# Mutating an antibody against molybdopterin converting factor subunit 1

The target was archaeal molybdopterin converting factor subunit 1, or possibly one domain of it: MRVQVKLFASYREVVGVRQLAWTLRDGETLGALVDAVVDAYPRLRGHRDTMFLAVNRAYAQPDVVLRDGDEVALLPPVSGGFE

The starting binder was an antibody Fv: VH: EVQLVQSGAEVKKPGASVKVSCKASGYTISQFSTYWVRQAPGQGLEWIGEIFAFVGYKNFNEKFKSRATLTVDTSTSTAYLELSSLRSEDTAVYYCARFGIDLYWGQGTLVTVSS VL: DIQMTQSPSSLSASVGDRVTITCKASQNVLRSVAWFQQKPGKAPKGLIRSATYLQSGVPSRFSGSGSGTDFTLTISSLQPEDFATYYCQQQYSDEYTFGQGTKVEIK

Structure prediction before any mutation:
Amino acid sequence: MRVQVKLFASYREVVGVRQLAWTLRDGETLGALVDAVVDAYPRLRGHRDTMFLAVNRAYAQPDVVLRDGDEVALLPPVSGGFE
Amino acid sequence: EVQLVQSGAEVKKPGASVKVSCKASGYTISQFSTYWVRQAPGQGLEWIGEIFAFVGYKNFNEKFKSRATLTVDTSTSTAYLELSSLRSEDTAVYYCARFGIDLYWGQGTLVTVSS
Amino acid sequence: DIQMTQSPSSLSASVGDRVTITCKASQNVLRSVAWFQQKPGKAPKGLIRSATYLQSGVPSRFSGSGSGTDFTLTISSLQPEDFATYYCQQQYSDEYTFGQGTKVEIK
């Protein structure tokens, strides 16, 4: 299955792009996706435990099973919102 | 069932502010992004901004950034758009929507700005 | 920010026709394009998300295609309830830009 990974704020600078296309096996979880992204972009490792995660603009837990075409958002913890 | 019910039509003078409410039921409002769009008479859709209250995320069309305020009151399950320094070109129907795998829309709120 | 250009601006069609609407982004937006239908006096309705995914309750005669900069909405056999205005929107950047709309009218 194929998902879009949207990166917010400082994560964009760490990865160098706003969004990634990512391919996973069917039935993989959000947590597995985050692990794979962090492994590919090691500068994100220090942020892994503090990331907020969303699937299709809804707050989500790592055990959520992803579907083909999902949008996954990785958001740093902030007060007052992002730009 | 998910529902979004918006406040009633408003008539404002130039320079005033308007605050449109969007009451959500059937879901936890802070756990979804709330989306705001407007449509001037006879015109297309124009995105205003979004608020994802749980994560503290707000995002705006640059055109509105200095005049628009987005808030969520989780105790009343209500999102708000406040638009200040109104001009006649702000006359439009304003819509809220809950983003997600399925998209749900409010019924729209007509705001008329006239002298 | 990212411009979305729809073609055509309007079209006339008959029930049963195949209708194709295109949307071109000014830069690569991957698959982050949604399509909406709007009837006069009504809120917009989501049709397609992520370029190709049908929203719940949307008839299978609607389909989306494309990635990068070029996107297409197709109605395989136009029905009376499909006469409406259609909008694409990119959801890639921080400013979610709509196309100008395509009005589909009865011939």
């Amino acid at each position: 299955m194929r998902v879009q990974v949207k990166l917010f704020a400082s994560y964009r600078e760490v990865v160098g792009v706003r969004q990634l296309a990512w391919t996973l096996r069917d039935g993989e979880t959000l947590g597995a996706l985050v692990d794979a992204v962090v492994d590919a972009y090691p500068r994100l490792r220090g942020h892994r435990d503090t990331m907020f995660l969303a699937v299709n603009r809804a707050y989500a837990q790592p055990d959520v099973v992803l579907r083909d075409g999902d949008e996954v958002a990785l958001l740093p913890p902030v007060s007052g919102g992002f730009e | 069932e998910v529902q979004l019910v918006q406040s009633g039509a408003e008539v404002k003078k130039p320079g005033a502010s308007v605050k449109v409410s969007c009451k959500a039921s059937g879901y936890t409002i802070s756990q979804f992004s709330t989306y705001w769009v407007r449509q001037a008479p006879g015109q297309g859709l124009e995105w205003i901004g979004e608020i994802f209250a749980f994560v503290g995320y707000k995002n705006f069309n640059e055109k509105f950034k200095s005049r628009a305020t987005l808030t969520v009151d989780t105790s009343t399950s209500t999102a708000y758009l406040e638009l200040s320094s109104l001009r006649s070109e702000d006359t439009a129907v304003y819509y809220c929507a809950r983003f997600g795998i399925d998209l749900y829309w409010g019924q729209g709120t007509l705001v008329t700005v006239s002298s | 920010d990212i411009q979305m250009t729809q073609s055509p601006s309007s079209l006339s069609a008959s029930v049963g026709d195949r209708v194709t609407i295109t949307c071109k982004a000014s830069q690569n937006v991957l698959r982050s394009v949604a399509w909406f239908q709007q009837k006069p006096g009504k809120a917009p309705k989501g049709l397609i998300r992520s370029a190709t995914y049908l929203q719940s309750g949307v008839p299978s005669r609607f389909s989306g295609s494309g990635s990068g900069t070029d996107f297409t909405l197709t109605i395989s056999s136009l029905q009376p309830e499909d006469f409406a205005t259609y909008y694409c929107q990119q959801q890639y950047s921080d400013e979610y830009t709509f196309g100008q709309g395509t009005k589909v009218e009865i011939k």

Heavy and light chain residues carry the prefixes H: and L: and are numbered sequentially along each chain. Target residues have no prefix. Nothing here was made or tested, and all structures and binding effects are predictions.

The site was mostly strands and loops. The heavy chain met the target's N56 to Y59 loop and the hydrophobic F8, F52, L75 and F82. The light chain faced more polar ground, including K6, R12, R18, Q19 and D68, and both chains touched R57.

## H:F54->P and L:Y96->D

The first candidate scored far below the starting design. H:F54 in CDR-H2 had rested against F52 and Y59, while L:Y96 in CDR-L3 had hydrogen bonded to K6 and R57. The mutant had no reliable docked structure, so the responsible mutation could not be identified.

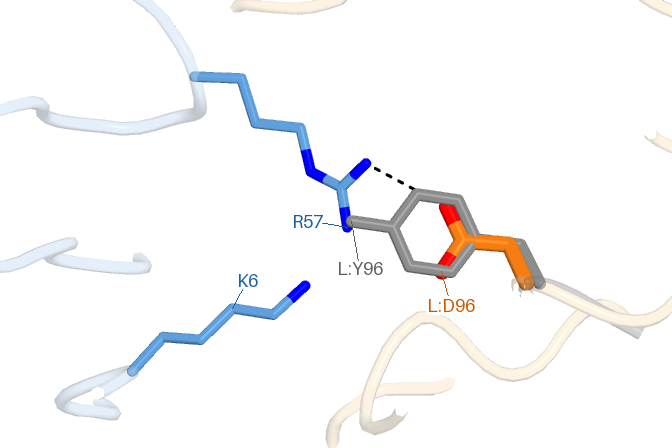
L:Y96->D near K6 and R57, with the old side chain gray, the new one orange and target residues blue. Here and below, any dashes link polar atoms that lie close in one sampled model; the text goes by what most predictions agree on, which may be fewer bonds.

## L:L30->V and L:Y53->L

This pair was predicted to diminish binding. In CDR-L1, valine gave up leucine's contact with Q19 and only grazed Q4. In CDR-L2, leucine still touched G69 but lacked tyrosine's hydrogen bond to D68. H:G100 also lost its backbone bond to N56, and any of these losses could have contributed.

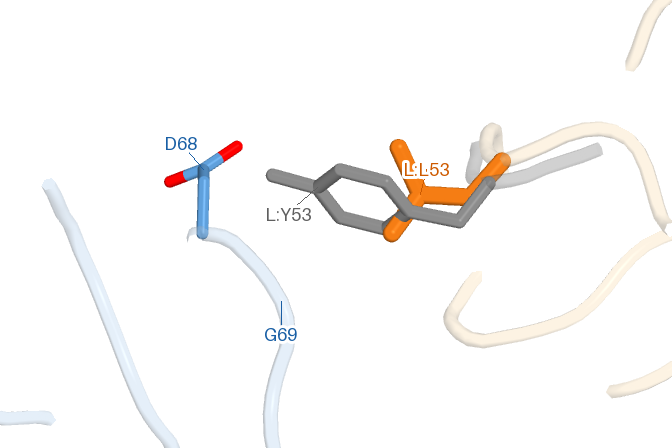
L:Y53->L near D68 and G69.

## H:F54->A and L:T52->S

The modelled interaction got stronger, making this the best design so far. Alanine in CDR-H2 left F52 but stayed against Y59, which picked up contacts from H:Q31 and H:V55. Removing the ring may have let those neighbors settle closer. L:52 in CDR-L2 had no lasting target contact before or after.

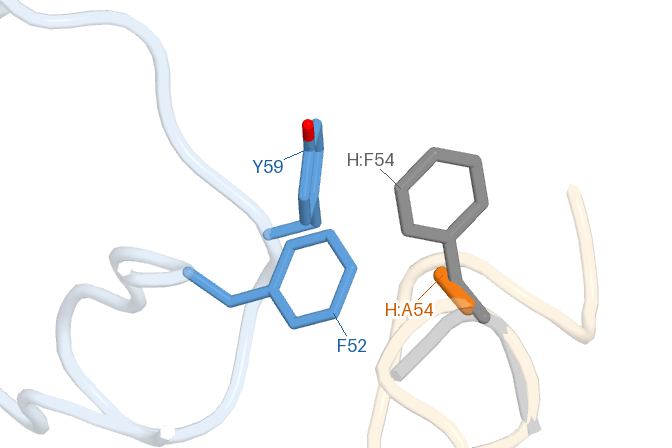
H:F54->A beside F52 and Y59.

## H:I101->Q, L:R49->T, L:Q91->Y and L:D94->H

This candidate scored far below the best design so far and could not be placed with confidence. Originally, H:I101 lay against R67, framework residue L:R49 bonded to the G69 backbone, and L:Q91 made a backbone bond with K6. L:D94 in CDR-L3 formed salt bridges with R12 and R18, which a mostly neutral histidine would struggle to replace.

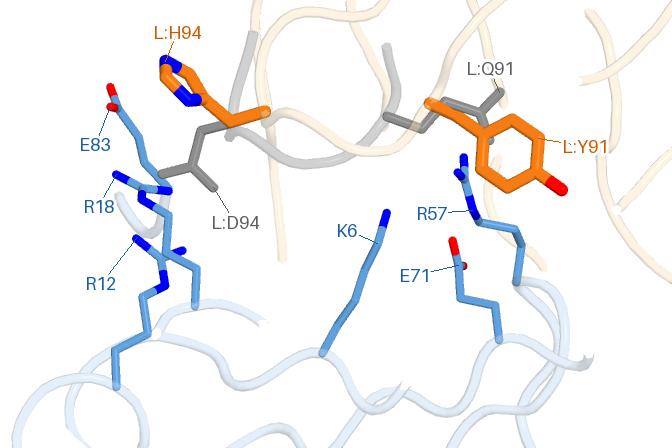
L:Q91->Y and L:D94->H with K6, R12, R18 and R57.

## H:F52->M and L:Y92->M

With two methionines, the antibody was predicted to bind more weakly. H:M52 in CDR-H2 kept phenylalanine's partners, A54 and R57 to Y59, but L:M92 in CDR-L3 held only Q19 and lost R18. H:Q31 also stopped packing against Y59. Flat, rigid rings may suit these surfaces better than flexible chains.

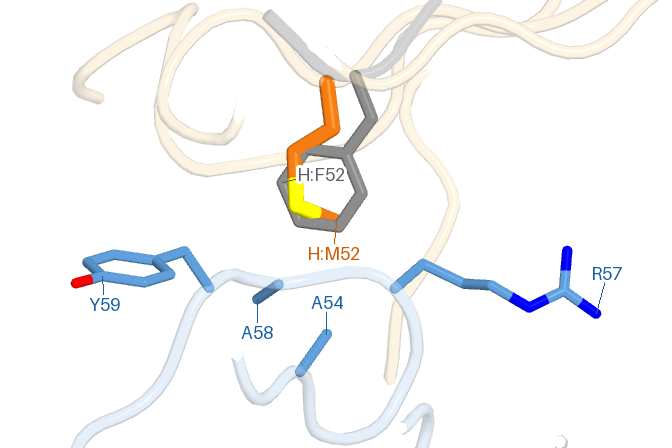
H:F52->M against A54, R57, A58 and Y59.

## H:G100->P and L:L30->F

Predicted binding fell sharply, and no dependable binding mode emerged. H:G100 in CDR-H3 had made a backbone hydrogen bond with N56. Proline lacks an amide hydrogen and restricts the backbone, so it may have disrupted that pairing, although the larger ring at L:30, beside Q19, was also a suspect.

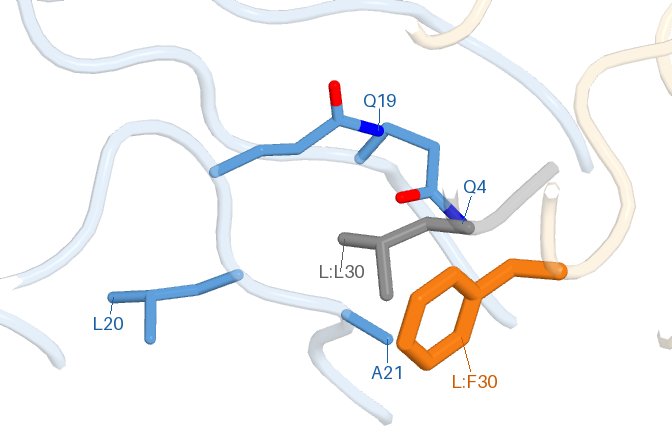
L:L30->F near Q4, Q19, L20 and A21.

## H:A54->V, H:G56->D, H:G100->F and L:S50->I

Together these weakened the modelled interaction. In CDR-H2, H:V54 stayed against Y59 and H:D56 only brushed S79. Polar bonds gave way to packing elsewhere: H:F100 leaned on N56 without the backbone bond, and L:I50 in CDR-L2 touched Q4 instead of bonding to G69. These trades, and H:I101's lost contact with R67, plausibly explained the decline.

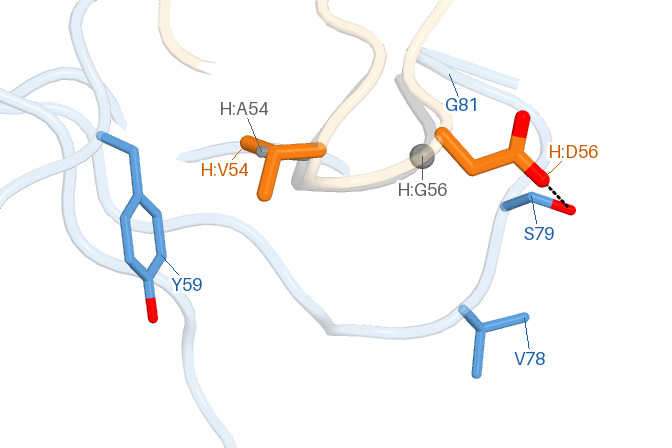
H:G56->D and H:A54->V near Y59, V78, S79 and G81.

## H:G100->H, L:L30->N, L:S32->K and L:Y96->F

The candidate scored much lower than the best design so far, with its placement uncertain. The mutations put hydrogen bonds at risk between H:G100 and N56, L:S32 and Q19, and L:Y96 and R57, along with L:L30's packing against Q19. Their separate effects were unknown.

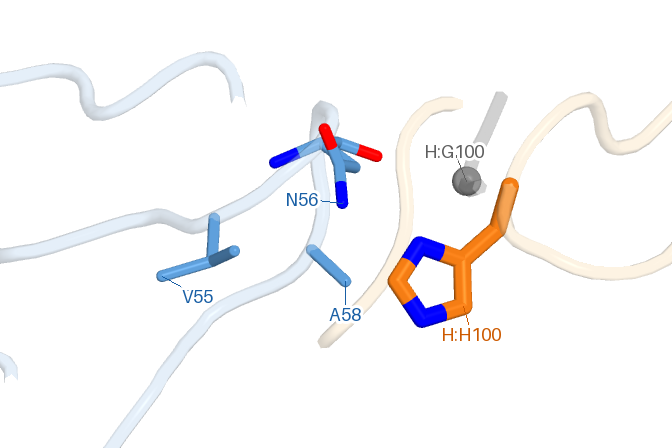
H:G100->H near V55, N56 and A58.

## H:F99->D and L:Y53->E

Adding two acids was predicted to diminish binding greatly and left no trustworthy complex. H:F99 in CDR-H3 had packed against R57, and L:Y53 had bonded to D68. Glutamate near the acidic D68 may have been repelled, while aspartate would offer R57 charge but little packing surface.

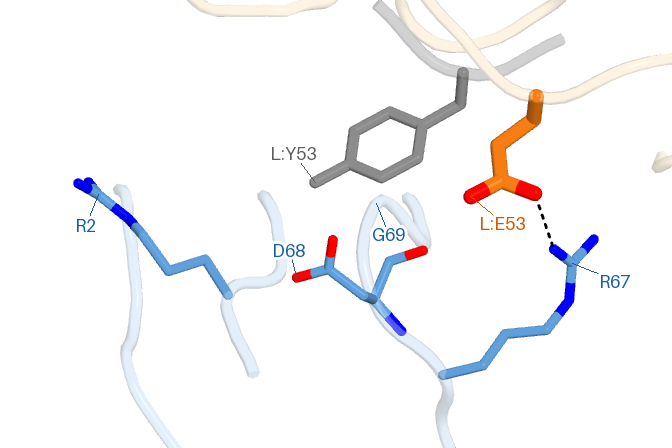
L:Y53->E near R2, R67, D68 and G69.

## H:S33->P, L:L30->V, L:R49->P and L:Y96->R

The modelled interaction became far weaker, with no convincing docked arrangement. The prolines replaced H:S33 in CDR-H1 and L:R49, which had bonded to the backbones of R57 and G69, and valine shortened the side chain facing Q19. Arginine at L:96 would also bring positive charge toward K6 and R57, a likely source of repulsion.

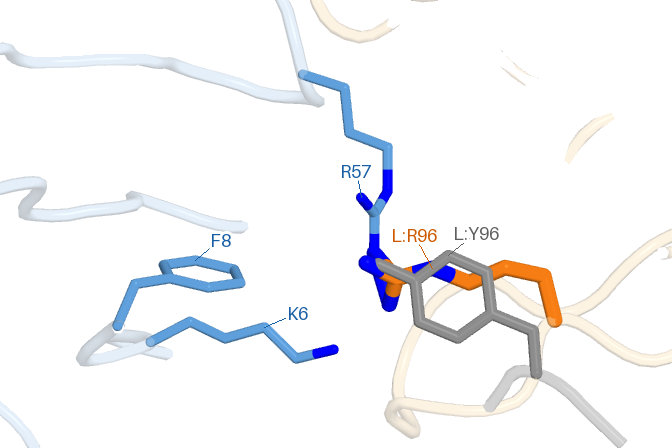
L:Y96->R near K6, F8 and R57.

## H:Y57->L and L:Y96->E

Replacing both tyrosines was predicted to boost binding, and this became the best design so far. Leucine in CDR-H2 kept F8 and L75 and added F82. Glutamate turned a hydrogen bond to R57 into salt bridges with both K6 and R57, while H:Y35 gained a bond to R57.

Each side chain seemed matched to its patch, one greasy and one basic. The earlier aspartate at L:96 may have been too short, or undermined by the accompanying proline.

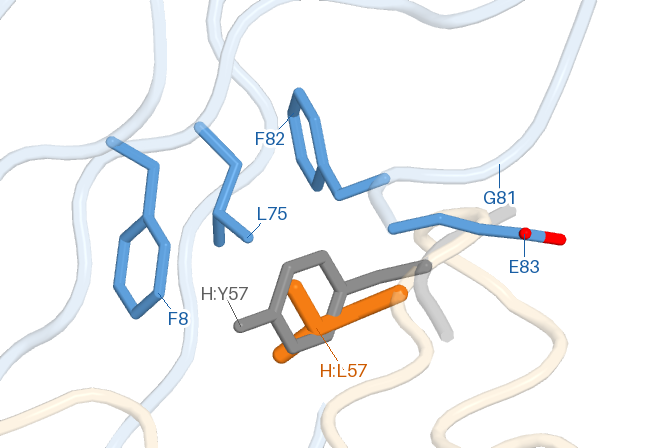
H:Y57->L beside F8, L75 and F82.

## L:S93->E

Predicted binding was essentially unchanged, and the mutation was not kept. Serine in CDR-L3 had only skimmed K6 and R18, and glutamate found no stable partner. Simply being near basic residues was apparently not enough.

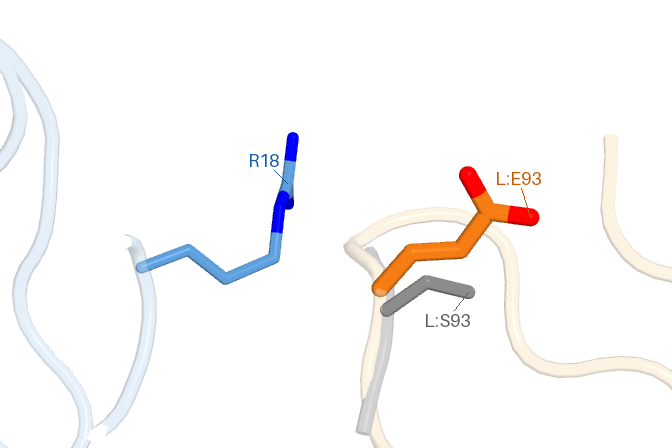
L:S93->E near R18.

## H:I101->N

This single mutation was predicted to make the antibody bind more tightly and was carried forward. Asparagine in CDR-H3 preserved isoleucine's packing against R67 and added a hydrogen bond to N56. A small amide appeared to suit this polar spot, even though L:E96 lost its salt bridge to K6.

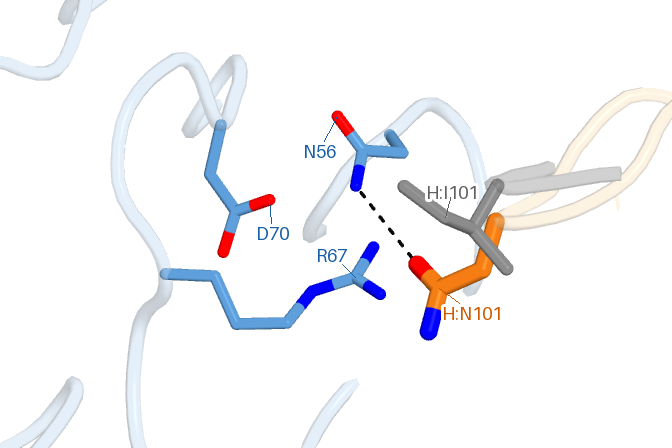
H:I101->N with N56, R67 and D70.

## H:A53->P, H:V55->A, L:L30->Q and L:Y53->V

This candidate scored above the best design so far and replaced it. In CDR-H2, H:P53 reached F82 where alanine had no steady contact, and H:A55 kept F52 and L75 while releasing Y59. H:F52 and H:A54 both gained contact with the target's F52.

Where leucine had merely packed, L:Q30 also hydrogen bonded to Q19's side chain and backbone. L:V53 lost the D68 bond, so that bond was evidently dispensable here. No single mutation could be credited.

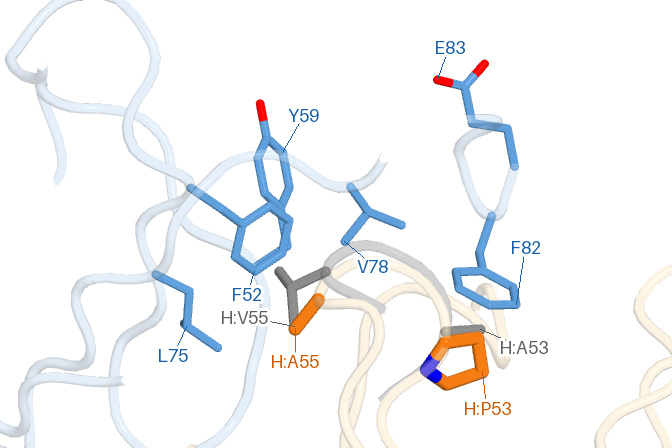
H:V55->A and H:A53->P near F52, Y59, L75 and F82.

## H:S30->A, H:S33->I, H:N101->D and L:Q30->L

Predicted binding weakened. H:30 in CDR-H1 remained out of contact, H:I33 added packing against R57, and H:D101 kept the N56 bond while forming a salt bridge with R67. However, restoring leucine at L:30 removed the hydrogen bonds to Q19, and L:Y92 lost a backbone bond to K6. Those losses may have outweighed the gains.

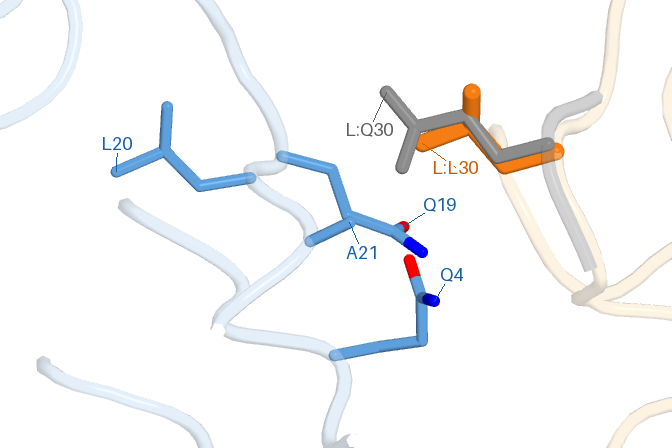
L:Q30->L near Q4, Q19, L20 and A21.

## H:F52->T, H:A54->L, H:N101->D and L:Q30->N

These mutations scored far below the best design so far. H:T52 abandoned F52, A54, R57 and A58 for Y59, and H:L54 likewise moved from F52 to Y59. The shorter L:N30 bonded to Q4 instead of Q19, which L:S32 also lost. H:D101 again bridged to R67, but that apparently could not offset the disruption in both chains.

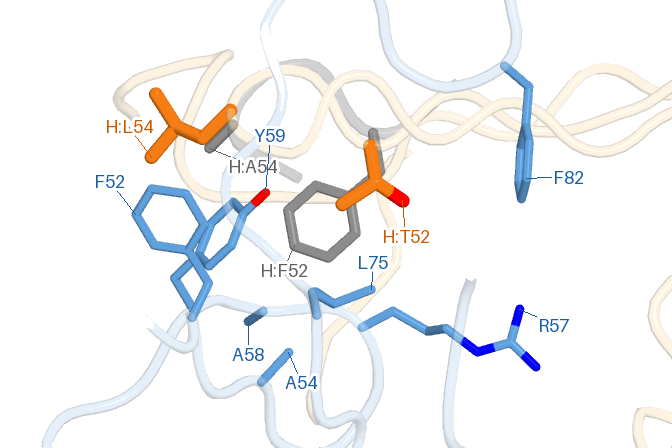
H:F52->T and H:A54->L with F52, A54, R57, A58 and Y59.

## H:Q31->L, H:S33->V, H:L57->R and H:F99->A

The modelled interaction stayed about as strong, so the best design so far was retained. In CDR-H1, H:L31 and H:V33 preserved the backbone bonds to Y59 and R57, which need no particular side chain. H:A99 still touched R57. H:R57 packed against F8 and L75 but brought like charge near R12, so gains and losses may have cancelled.

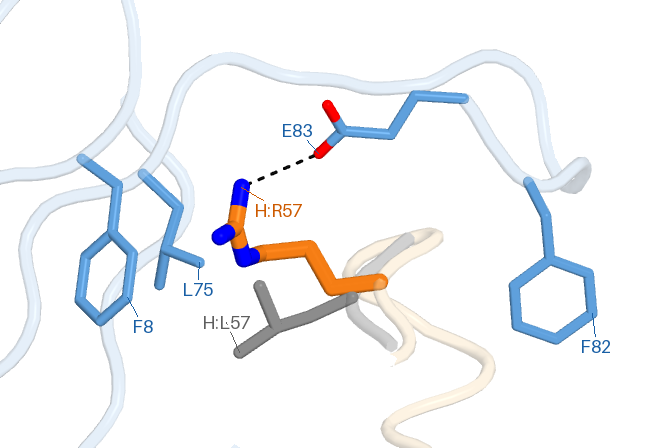
H:L57->R near F8, L75 and F82.

## The final design

The best design overall carried H:A53->P, H:F54->A, H:V55->A, H:Y57->L, H:I101->N, L:L30->Q, L:T52->S, L:Y53->V and L:Y96->E. It scored far above the start, with a confidently predicted interface.

Its sequence was: VH: EVQLVQSGAEVKKPGASVKVSCKASGYTISQFSTYWVRQAPGQGLEWIGEIFPAAGLKNFNEKFKSRATLTVDTSTSTAYLELSSLRSEDTAVYYCARFGNDLYWGQGTLVTVSS VL: DIQMTQSPSSLSASVGDRVTITCKASQNVQRSVAWFQQKPGKAPKGLIRSASVLQSGVPSRFSGSGSGTDFTLTISSLQPEDFATYYCQQQYSDEETFGQGTKVEIK

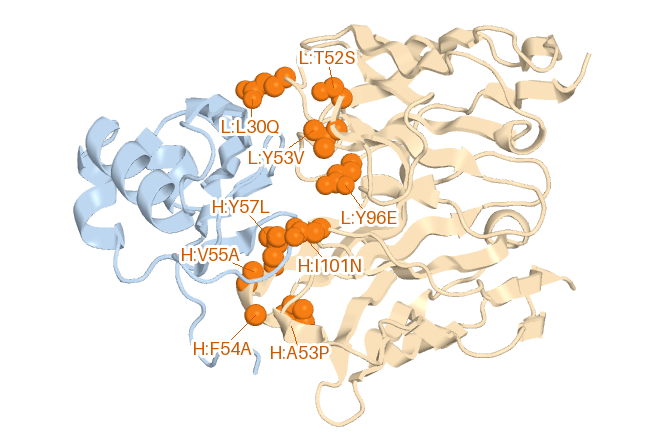
The final complex, with the target pale blue, the binder pale orange and side chains that differ from the start as orange spheres.

## What this target wants

The predictions favored a binder built around the target's N56 to Y59 loop, with backbone hydrogen bonds from H:31, H:33 and H:G100. R57 was the hub, met by the acids H:E50 and L:E96 and the hydroxyl of H:Y35. Another acid, L:D94, paired with R12 and R18.

On the hydrophobic patch, the favored designs combined an aromatic H:52 with compact nonpolar residues at H:53 to H:55 and leucine at H:57. The polar regions were best served by asparagine at H:101 for N56, glutamine at L:30 and serine at L:32 for Q19, serine at L:50 for G69, and tyrosine at L:92 against R18.

Changes to avoid, though seen only in combinations, included replacing H:G100 or H:F52, putting proline at positions that make backbone bonds, placing positive charge at L:96, and putting an acid beside D68.